Client: The target's chain ends in a phenylalanine, and that last ring lies inside the patch our nanobody covers. The target is an IPExxxVDY family protein from a Crocinitomicaceae bacterium, possibly one domain of it. Which changes in the nanobody make better use of this patch? Both sequences are numbered straight along the chain, not by an antibody scheme.

Target sequence: MKYHLEEEYEYDFELFGISTHEKDYRLCWAINNSLKISLERTSEDVELIFPHQKEKYGKFPVFKFEQNEGLDVYYLVGNKWENSQLIEEQKHVDFFLMIQSNHETKNKIILSKLKEIPFVLSAYEINVKELKSKENLIF

Starting nanobody: EVQLVESGGGLVQPGGSLRLSCVGSGRSLSSYSLGWYRQAPGQEPEFLARIGTFGLINYADSVKGRFTISRDLAKSTVYLQMDYLKPEDTAVYYCNAYRRLTGEDAWGQGTQVTVSS

Predicted starting complex, target first:
């Protein structure tokens, strides 16, 4: 039996792309204040080797917050590391906000709050199922 | 490489519950994406549930609401709680540990679950 994640994963989360010139910890603080959550940097980064790009290495910071006994989970993850992107087809995105919840996510409200952050240059919702590199978000 | 051993399978009546365990040894499970799959005779393997290294959980539609994946890293164990079992759940259940950085893809020997109608 062999691992076949892409064929079996439902991608059951909301995904937002954020562009900014600011550092990850600065954006994390702003999101925490805006959404009233408590993202914290994980002790490890997402580390990948891209076999179709001559085994190029990348590592990307992750911030996590969970509430309601893990039923609501938020991730803020970096998209860029040196010459690598976690999601190559989203080159303009600096950070992704991922939200997995068993409650309806109010995407328009989330976007409005992200856009109110002064140093956020753009924010938009992404259909994760249309991404070619979407399996890189299964961490 | 990590070594995986499943347990907790057995015979159960429809509507019943079982909890499967998968114990890892040789390496800590903290660096692995951990999953459960099943295979009935003559069928393709079916994904059931996965918990990633950062805790992201996903379920197949066929078991969502009935099955719950969890892990206890201190005990090197991943669990599958199966509730409201149906005859269609009869299969050999396998746990998987996948480490994306290295491509390590480890599987247990499987444990039989039989739901008799």
């Amino acid at each position: 039996m062999k691992y076949h994640l892409e064929e079996e994963y439902e991608y059951d989360f909301e995904l937002f792309g954020i562009s900014t010139h600011e550092k990850d910890y600065r954006l994390c603080w702003a999101i925490n204040n805006s959404l009233k959550i408590s993202l914290e940097r994980t002790s490890e980064d997402v580390e990948l080797i891209f076999p179709h790009q001559k085994e190029k290495y990348g590592k990307f910071p992750v911030f996590k917050f969970e509430q309601n006994e893990g039923l609501d989970v938020y991730y803020l993850v970096g998209n860029k590391w040196e010459n690598s992107q976690l999601i190559e087809e989203q080159k303009h995105v600096d950070f992704f906000l991922m939200i997995q919840s068993n409650h309806e996510t109010k995407n328009k409200i989330i976007l409005s709050k992200l856009k109110e952050i002064p140093f956020v240059l753009s924010a938009y919702e992404i259909n994760v199922k249309e991404l070619k590199s979407k399996e890189n978000l299964i961490f | 490489e990590v070594q995986l051993v499943e347990s907790g399978g057995g015979l159960v009546q429809p509507g019943g519950s079982l909890r499967l365990s998968c114990v890892g040894s040789g390496r800590s499970l903290s660096s692995y994406s951990l999953g459960w799959y099943r295979q009935a005779p003559g069928q393709e393997p079916e994904f059931l549930a996965r918990i990633g290294t950062f805790g992201l959980i996903n379920y197949a539609d066929s078991v969502k609401g009935r099955f719950t994946i969890s892990r206890d890293l201190a005990k090197s164990t991943v669990y599958l709680q199966m509730d409201y079992l149906k005859p269609e759940d009869t299969a050999v259940y396998y746990c998987n540990a996948y480490r994306r950085l290295t491509g390590e893809d480890a599987w247990g020997q499987g444990t039989q679950v039989t739901v008799s109608s």

Consultant: Every structure and ranking here is computed, not measured, so experiments would have to confirm any effect on binding. Each step changes the best design so far, the incumbent, and is compared with it.

Client: The first step pairs Gly52→Trp with Phe54→Lys, both in the nanobody's second loop. What do the old residues do?

Consultant: Gly52 only grazes target Phe139. Phe54 is buried against Thr42, Glu44, Asp45, Val46, Val62 and Phe139, while its backbone hydrogen-bonds to Lys64 and Tyr75. The double mutant ranks worse in the predictions, so the incumbent stays. The model finds no reliable placement for either new side chain. Lysine probably gives up nonpolar surface that suits the valines, but the tryptophan's share is unknown.

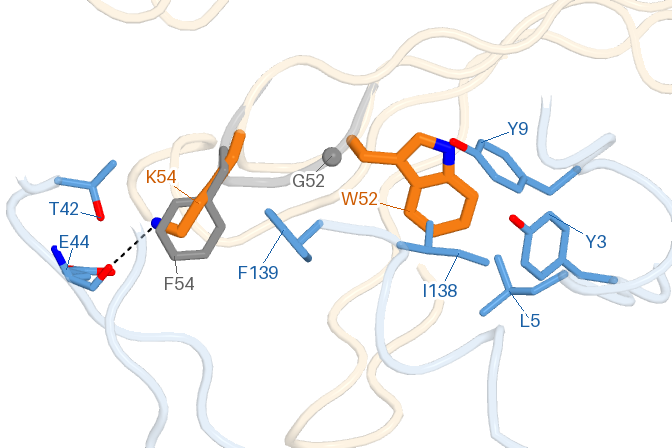
Nanobody mutations Gly52→Trp and Phe54→Lys, old side chains gray and new ones orange, near target residues Thr42, Glu44, Ile138 and Phe139 in blue. Dashes in these pictures mark polar contacts in a single prediction; only those that persist from model to model count as bonds in the text.

Client: Next, Gly52→Phe comes with Asp105→Glu in the third loop.

Consultant: Gly52 still offers almost nothing, and the side chain of Asp105 hydrogen-bonds to the backbone of target Tyr3. This pair is predicted to improve binding and becomes the incumbent. Phe52 now packs against Tyr9, Ile138 and Phe139, whereas Glu105 holds no steady contact. The added aromatic surface is a plausible reason, though the two mutations are not separated.

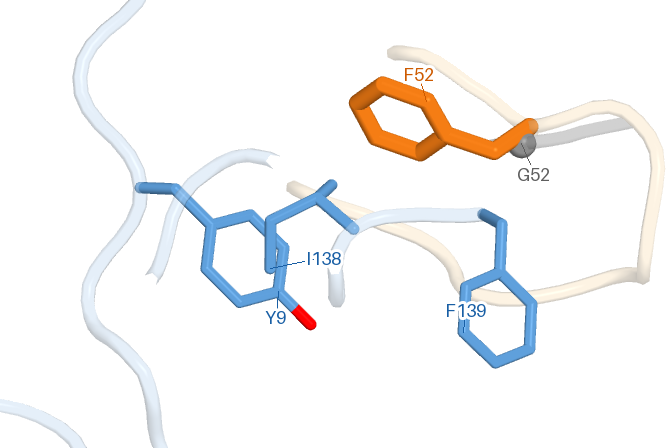
Gly52→Phe on the nanobody, near target residues Tyr9, Ile138 and Phe139.

Client: Then a triple: Gly55→Ile, Asn58→Ser and Arg100→Lys.

Consultant: Gly55 brushes Lys64, Tyr75 and Phe139. Asn58 packs on Tyr9 and hydrogen-bonds to the backbone of Glu8. In the third loop, Arg100 packs on Leu48 and hydrogen-bonds to Asn136 and to the backbone of Glu135 and Ile138. The modelled interaction gets much weaker, and the triple is dropped. Ile55 gains packing on Lys64 and Ser58 keeps both of its predecessor's contacts, but Lys100 loses Asn136 and Ile138. Those losses may matter, yet the blame can't be assigned.

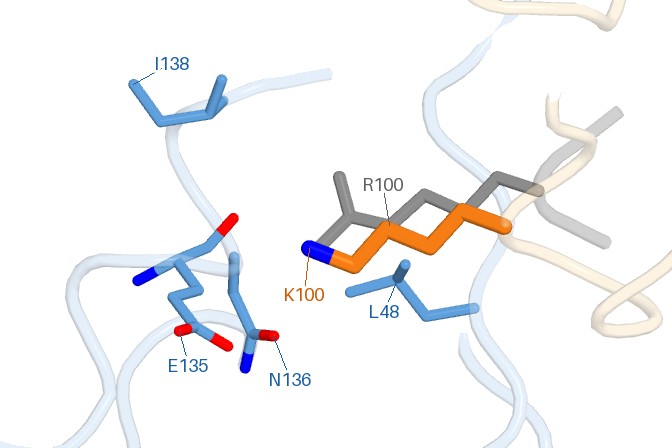
Arg100→Lys on the nanobody, near target residues Leu48, Glu135, Asn136 and Ile138.

Client: What about Leu56→Glu with Asn58→Leu?

Consultant: Leu56 packs on Tyr75, Ile138 and Phe139, and its backbone bonds to Tyr75 and Phe139. Asn58 has the Glu8 and Tyr9 contacts just described. Predicted binding is strongly reduced, and the incumbent holds. Neither new side chain settles into a dependable position. A negative charge at 56 probably fits poorly in a site so rich in glutamate.

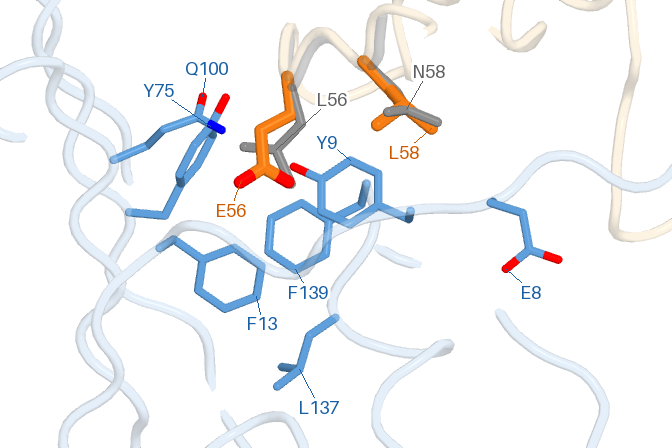
Leu56→Glu and Asn58→Leu, laid onto the earlier design's pose, near target residues Glu8, Tyr9, Tyr75 and Phe139.

Client: The following step combines Phe52→Ala, Phe54→Tyr and Arg100→Lys.

Consultant: That touches both second-loop aromatics, with their packing on Phe139, and the third-loop arginine at Leu48 and Glu135. The triple ranks far worse by prediction and is set aside. No trustworthy arrangement emerges, so contacts can't explain the drop. Alanine's lost bulk is one likely factor among three changes.

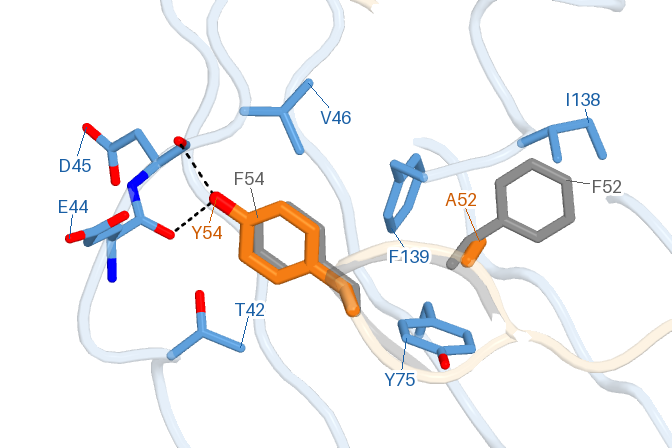
Phe52→Ala and Phe54→Tyr on the nanobody, near target residues Thr42, Val46, Tyr75 and Phe139.

Client: Now Leu34→Met in the first loop, together with Leu56→Arg.

Consultant: Leu34 has no steady target contact; Leu56 has its packing and backbone bonds at Tyr75 and Phe139. The pair ranks worse in the model, so the incumbent is unchanged. Even so, Arg56 finds partners: its side chain hydrogen-bonds to Gln100 and to the backbone of Glu10, and packs on Phe13 and Tyr75. Met34 finds none. Elsewhere, Arg50 loses its salt bridge with Glu7, which may offset the gains.

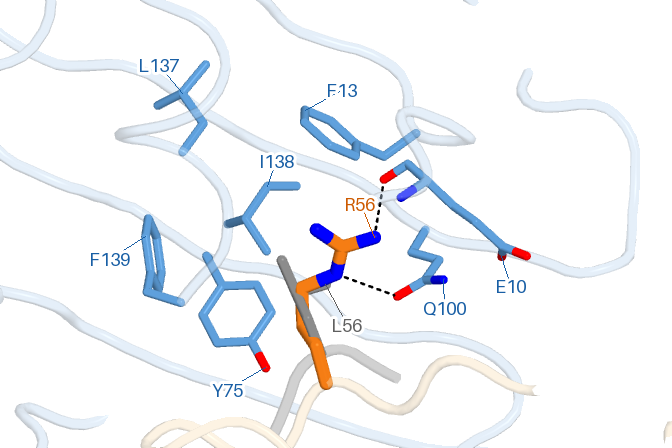
Leu56→Arg on the nanobody, near target residues Glu10, Phe13, Tyr75 and Gln100.

Client: Arg50 comes up next: Arg50→Lys with Arg100→Tyr.

Consultant: Arg50, in the second loop, packs on Glu7 and forms a salt bridge with it. Arg100 holds Leu48, Asn136 and the nearby backbone. Predicted binding is sharply reduced, and neither mutation is kept. The modelled placement is too uncertain to read contacts from. Lysine preserves the charge at 50 while tyrosine removes it at 100, but nothing here shows which change costs more.

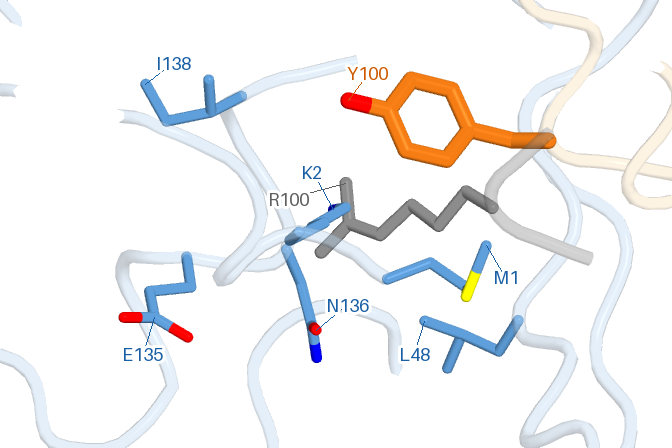
Arg100→Tyr on the nanobody, near target residues Leu48, Glu135, Asn136 and Ile138.

Client: And Phe52→Gly, Phe54→Ala and Gly103→Asp?

Consultant: The two phenylalanines supply the second loop's aromatic packing; Gly103, in the third loop, has no steady contact. The combination is predicted to impair binding severely, so it goes no further. Gly52 merely skims Phe139. Ala54 keeps its backbone bonds but, of all the old packing, only Phe139. Asp103 does gain a salt bridge with Lys2. The lost aromatic bulk probably outweighs that new charge pair.

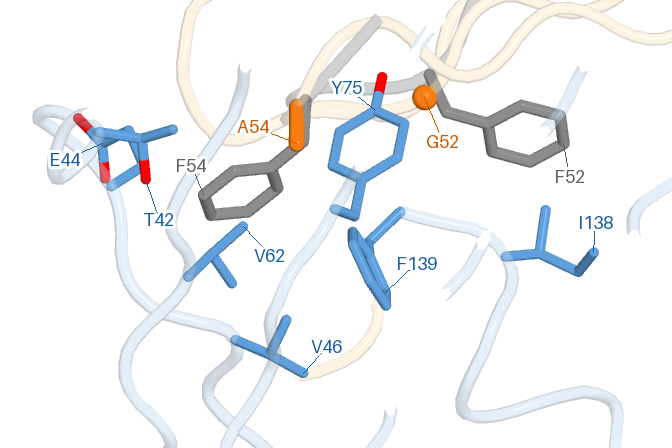
Phe52→Gly and Phe54→Ala on the nanobody, near target residues Thr42, Val46, Val62 and Phe139.

Client: Arg50→His and Phe52→Met are tried together.

Consultant: At stake are the salt bridge with Glu7 and the packing on Tyr9, Ile138 and Phe139. The modelled interaction becomes far weaker, leaving the incumbent in place. Neither replacement has a pose worth interpreting. Histidine usually carries less positive charge than arginine, and methionine lacks an aromatic ring; either could contribute.

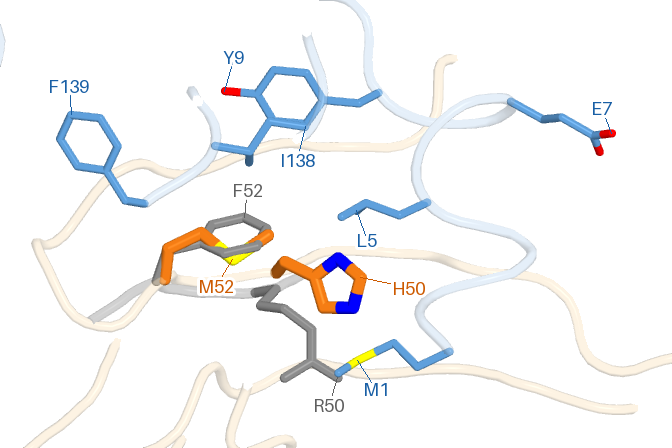
Arg50→His and Phe52→Met on the nanobody, near target residues Leu5, Glu7, Tyr9 and Phe139.

Client: Gly55 returns as Gly55→Phe, with Asn58→Ser.

Consultant: Gly55 lies lightly over Lys64, Tyr75 and Phe139, and Asn58 touches Glu8 and Tyr9. This pair ranks far worse in the predictions and is not carried forward. The contacts give no explanation, since the model can't place the new residues convincingly. A bulky ring may simply crowd a spot that glycine fits.

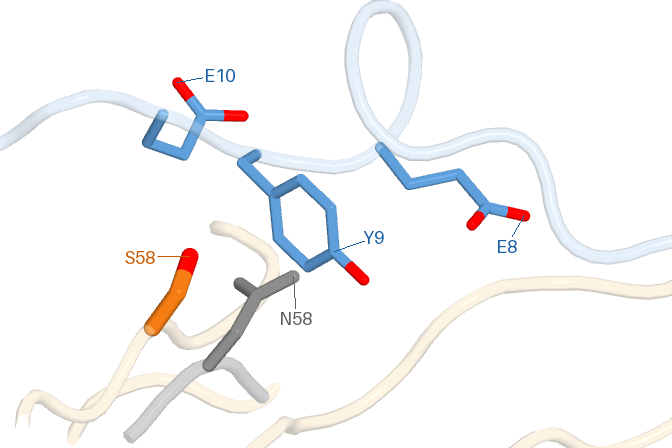
Asn58→Ser on the nanobody, near target residues Glu8, Tyr9 and Glu10.

Client: Does Gly55→Leu with Ile57→Trp fare differently?

Consultant: Ile57 has only slight side-chain contact with Tyr9 and Gln100. The pair ranks worse by prediction, though not by the widest margins seen, and the incumbent stays. Trp57 actually gains a lot: packing on Leu71, Gln100 and Ser101, plus hydrogen bonds to Gln100 and the backbone of Gly70. Leu55 packs on Lys64. Meanwhile Arg50 stops packing on Glu7. More local contact evidently doesn't guarantee a better ranking, and the cause remains unclear.

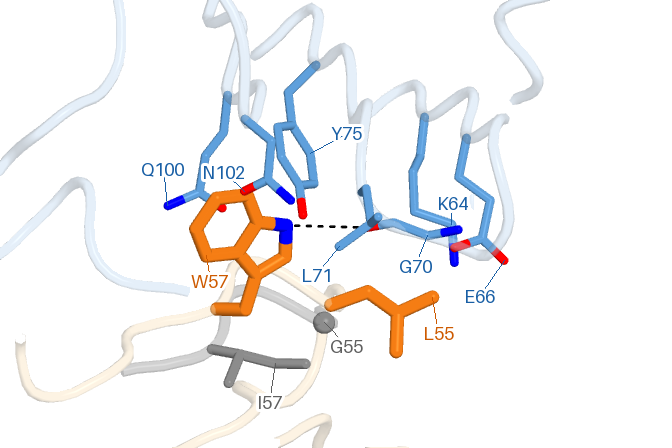
Gly55→Leu and Ile57→Trp on the nanobody, near target residues Lys64, Gly70, Leu71 and Gln100.

Client: The next triple is Leu56→Arg, Asn58→Ile and Arg100→Lys.

Consultant: Leu56 covers Tyr75, Ile138 and Phe139, Asn58 meets Glu8 and Tyr9, and Arg100 reaches Leu48 and the Glu135 to Ile138 stretch. Predicted binding is greatly improved, and all three changes enter the incumbent. Arg56 hydrogen-bonds to Gln100 and the backbone of Glu10, packs on Phe13, Tyr75 and Gln100, and keeps its own backbone bond to Tyr75. Ile58 packs on Tyr9 and Glu10; Lys100 retains only the backbone of Glu135. Arginine's long polar side chain seems suited to these partners, but the gain belongs to the trio.

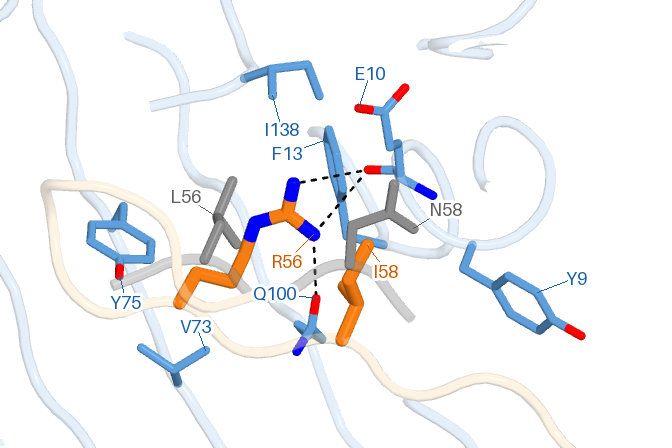
Leu56→Arg and Asn58→Ile on the nanobody, near target residues Tyr9, Glu10, Phe13 and Gln100.

Client: From there, Phe52→Gly, Phe54→Lys and Arg56→Leu.

Consultant: Phe52 now packs on Ile138 and Phe139, Phe54 has added Tyr75 to its pocket, and Arg56 has the contacts just listed. The triple ranks far worse in the model, so none of it is adopted. Lys54 keeps part of the packing and reaches the backbone of Glu44. Leu56 regains Ile138 but gives up Glu10 and Gln100, and Arg50 loses its salt bridge, now with Glu6. Less aromatic surface and fewer polar contacts probably both count.

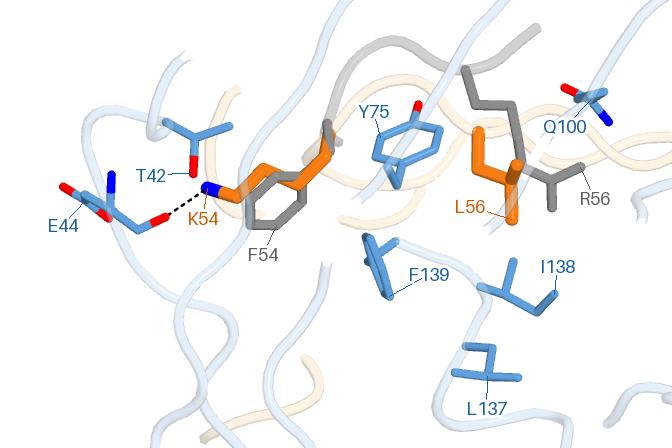
Phe54→Lys and Arg56→Leu on the nanobody, near target residues Thr42, Glu44, Tyr75 and Gln100.

Client: Arg50→Tyr is paired with Tyr59→Leu.

Consultant: Arg50 holds that salt bridge with Glu6, while Tyr59, at the end of the second loop, hardly meets Tyr9. The pair is predicted to impair binding, and the incumbent survives. Tyr50 packs on Tyr3 and Leu5, and Leu59 makes only light contact with Tyr9 and Leu71. Tyrosine can't replace arginine's positive charge, which is a likely part of the loss.

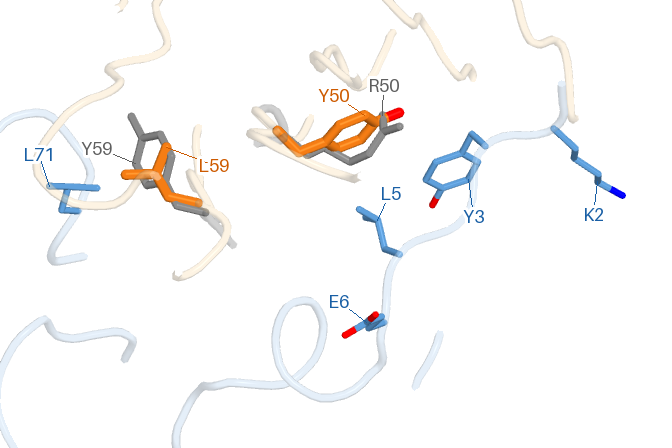
Arg50→Tyr and Tyr59→Leu on the nanobody, near target residues Tyr3, Leu5, Glu6 and Leu71.

Client: Gly55→Pro, Arg56→Tyr and Asn96→Asp?

Consultant: Gly55 grazes Lys64 and Tyr75, Arg56 anchors at Glu10 and Gln100, and Asn96, in the third loop, has no steady contact. Predicted binding falls steeply, and the triple is rejected. With no dependable pose, contacts don't explain it. Proline's stiffness may disturb the loop, but that is only one candidate.

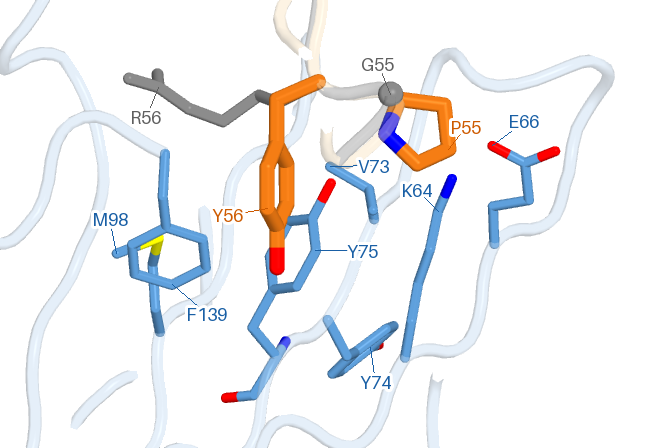
Gly55→Pro and Arg56→Tyr, laid onto the earlier design's pose, near target residues Lys64, Val73, Tyr75 and Phe139.

Client: Then Phe52→Ala with Arg56→Leu.

Consultant: These residues pack on Ile138 and Phe139, and bond around Glu10 and Gln100, respectively. The modelled interaction gets much weaker, so the incumbent remains. Ala52 still touches Ile138 and Phe139, and Leu56 packs on Phe13, Tyr75 and Ile138, but the whole pose shifts and Arg50 loses Glu6. Leucine's inability to hydrogen-bond through its side chain is a probable factor.

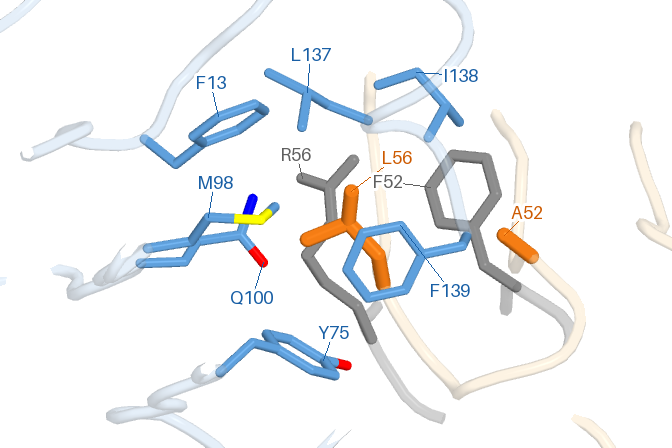
Phe52→Ala and Arg56→Leu on the nanobody, near target residues Phe13, Tyr75, Gln100 and Phe139.

Client: And Phe54→Gln, Arg56→Leu and Lys100→Arg?

Consultant: Phe54 fills the pocket between Thr42 and Phe139, Arg56 holds Glu10 and Gln100, and Lys100 bonds to the backbone of Glu135. The triple ranks far worse by prediction and is discarded. Gln54 bonds to Thr42 and the backbone of Glu44, and Arg100 regains Leu48, yet Leu56 loses Glu10, Phe13 and Gln100 as the pose shifts. Polar glutamine probably suits this largely nonpolar pocket less well.

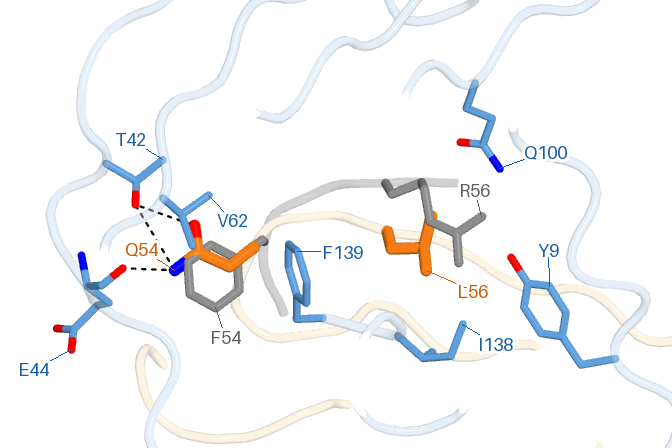
Phe54→Gln and Arg56→Leu on the nanobody, near target residues Thr42, Glu44, Val62 and Gln100.

Client: What of Phe54→Arg with Asn96→Phe?

Consultant: Phe54 has its pocket and two backbone bonds; Asn96 has no steady partner. Predicted binding is heavily reduced, and the incumbent stands. Arg54 bonds to the backbone of Glu44 and Asp45 but packs only on Val46 and Phe139, and the backbone bonds to Lys64 and Tyr75 disappear. Phe96 gains Leu5. The lost packing at 54 is the likelier cause, though not an isolated one.

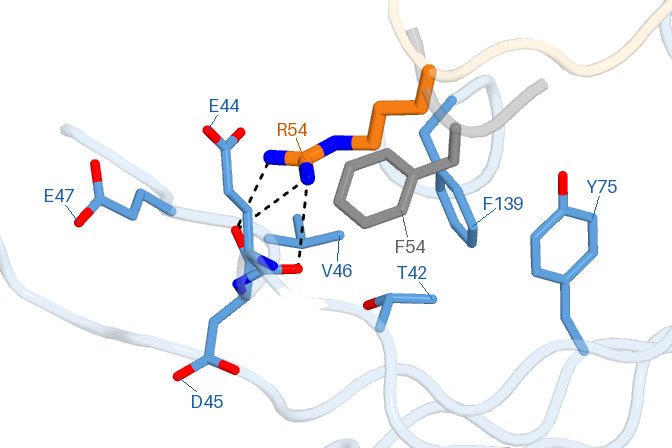
Phe54→Arg on the nanobody, near target residues Thr42, Glu44, Asp45 and Val46.

Client: So which design comes out on top?

Consultant: The one from the Leu56→Arg, Asn58→Ile and Arg100→Lys step, which also carries Gly52→Phe and Asp105→Glu. It ranks far better than the start in the predictions.

Final nanobody: EVQLVESGGGLVQPGGSLRLSCVGSGRSLSSYSLGWYRQAPGQEPEFLARIFTFGRIIYADSVKGRFTISRDLAKSTVYLQMDYLKPEDTAVYYCNAYRKLTGEEAWGQGTQVTVSS

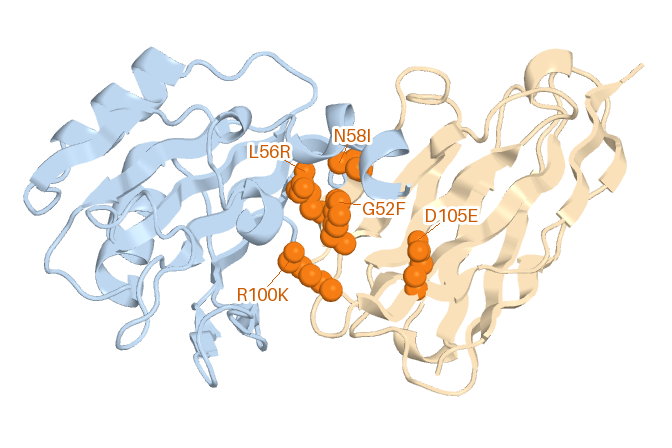
The whole final complex, target pale blue and nanobody pale orange, with the side chains that differ from the start as orange spheres.

Client: What does this target want from a binder?

Consultant: The predictions favor an aromatic second loop. Position 54 wants phenylalanine, filling the pocket of Thr42, Val46, Val62 and Phe139; lysine, tyrosine, alanine, glutamine and arginine all appear in lower-ranked designs. Position 52 favors phenylalanine against Ile138 and Phe139, over glycine, alanine or methionine. Position 50 favors arginine, whose positive charge meets the target's glutamates.

At 56, arginine looks best alongside Ile58 and Lys100, reaching Glu10 and Gln100; with Met34 instead, in the earlier background, it ranks worse. Ile58 suits Tyr9, but was tried only in that trio. Lys100 appears in both better and worse designs, so its own value is open, as is that of Glu105.

What to avoid, on these predictions, is side chains at Gly55, where isoleucine, phenylalanine, leucine and proline all accompany losses, and negative charge at 56. Nearly every step mixes mutations, so these are leanings to test one at a time, not settled rules.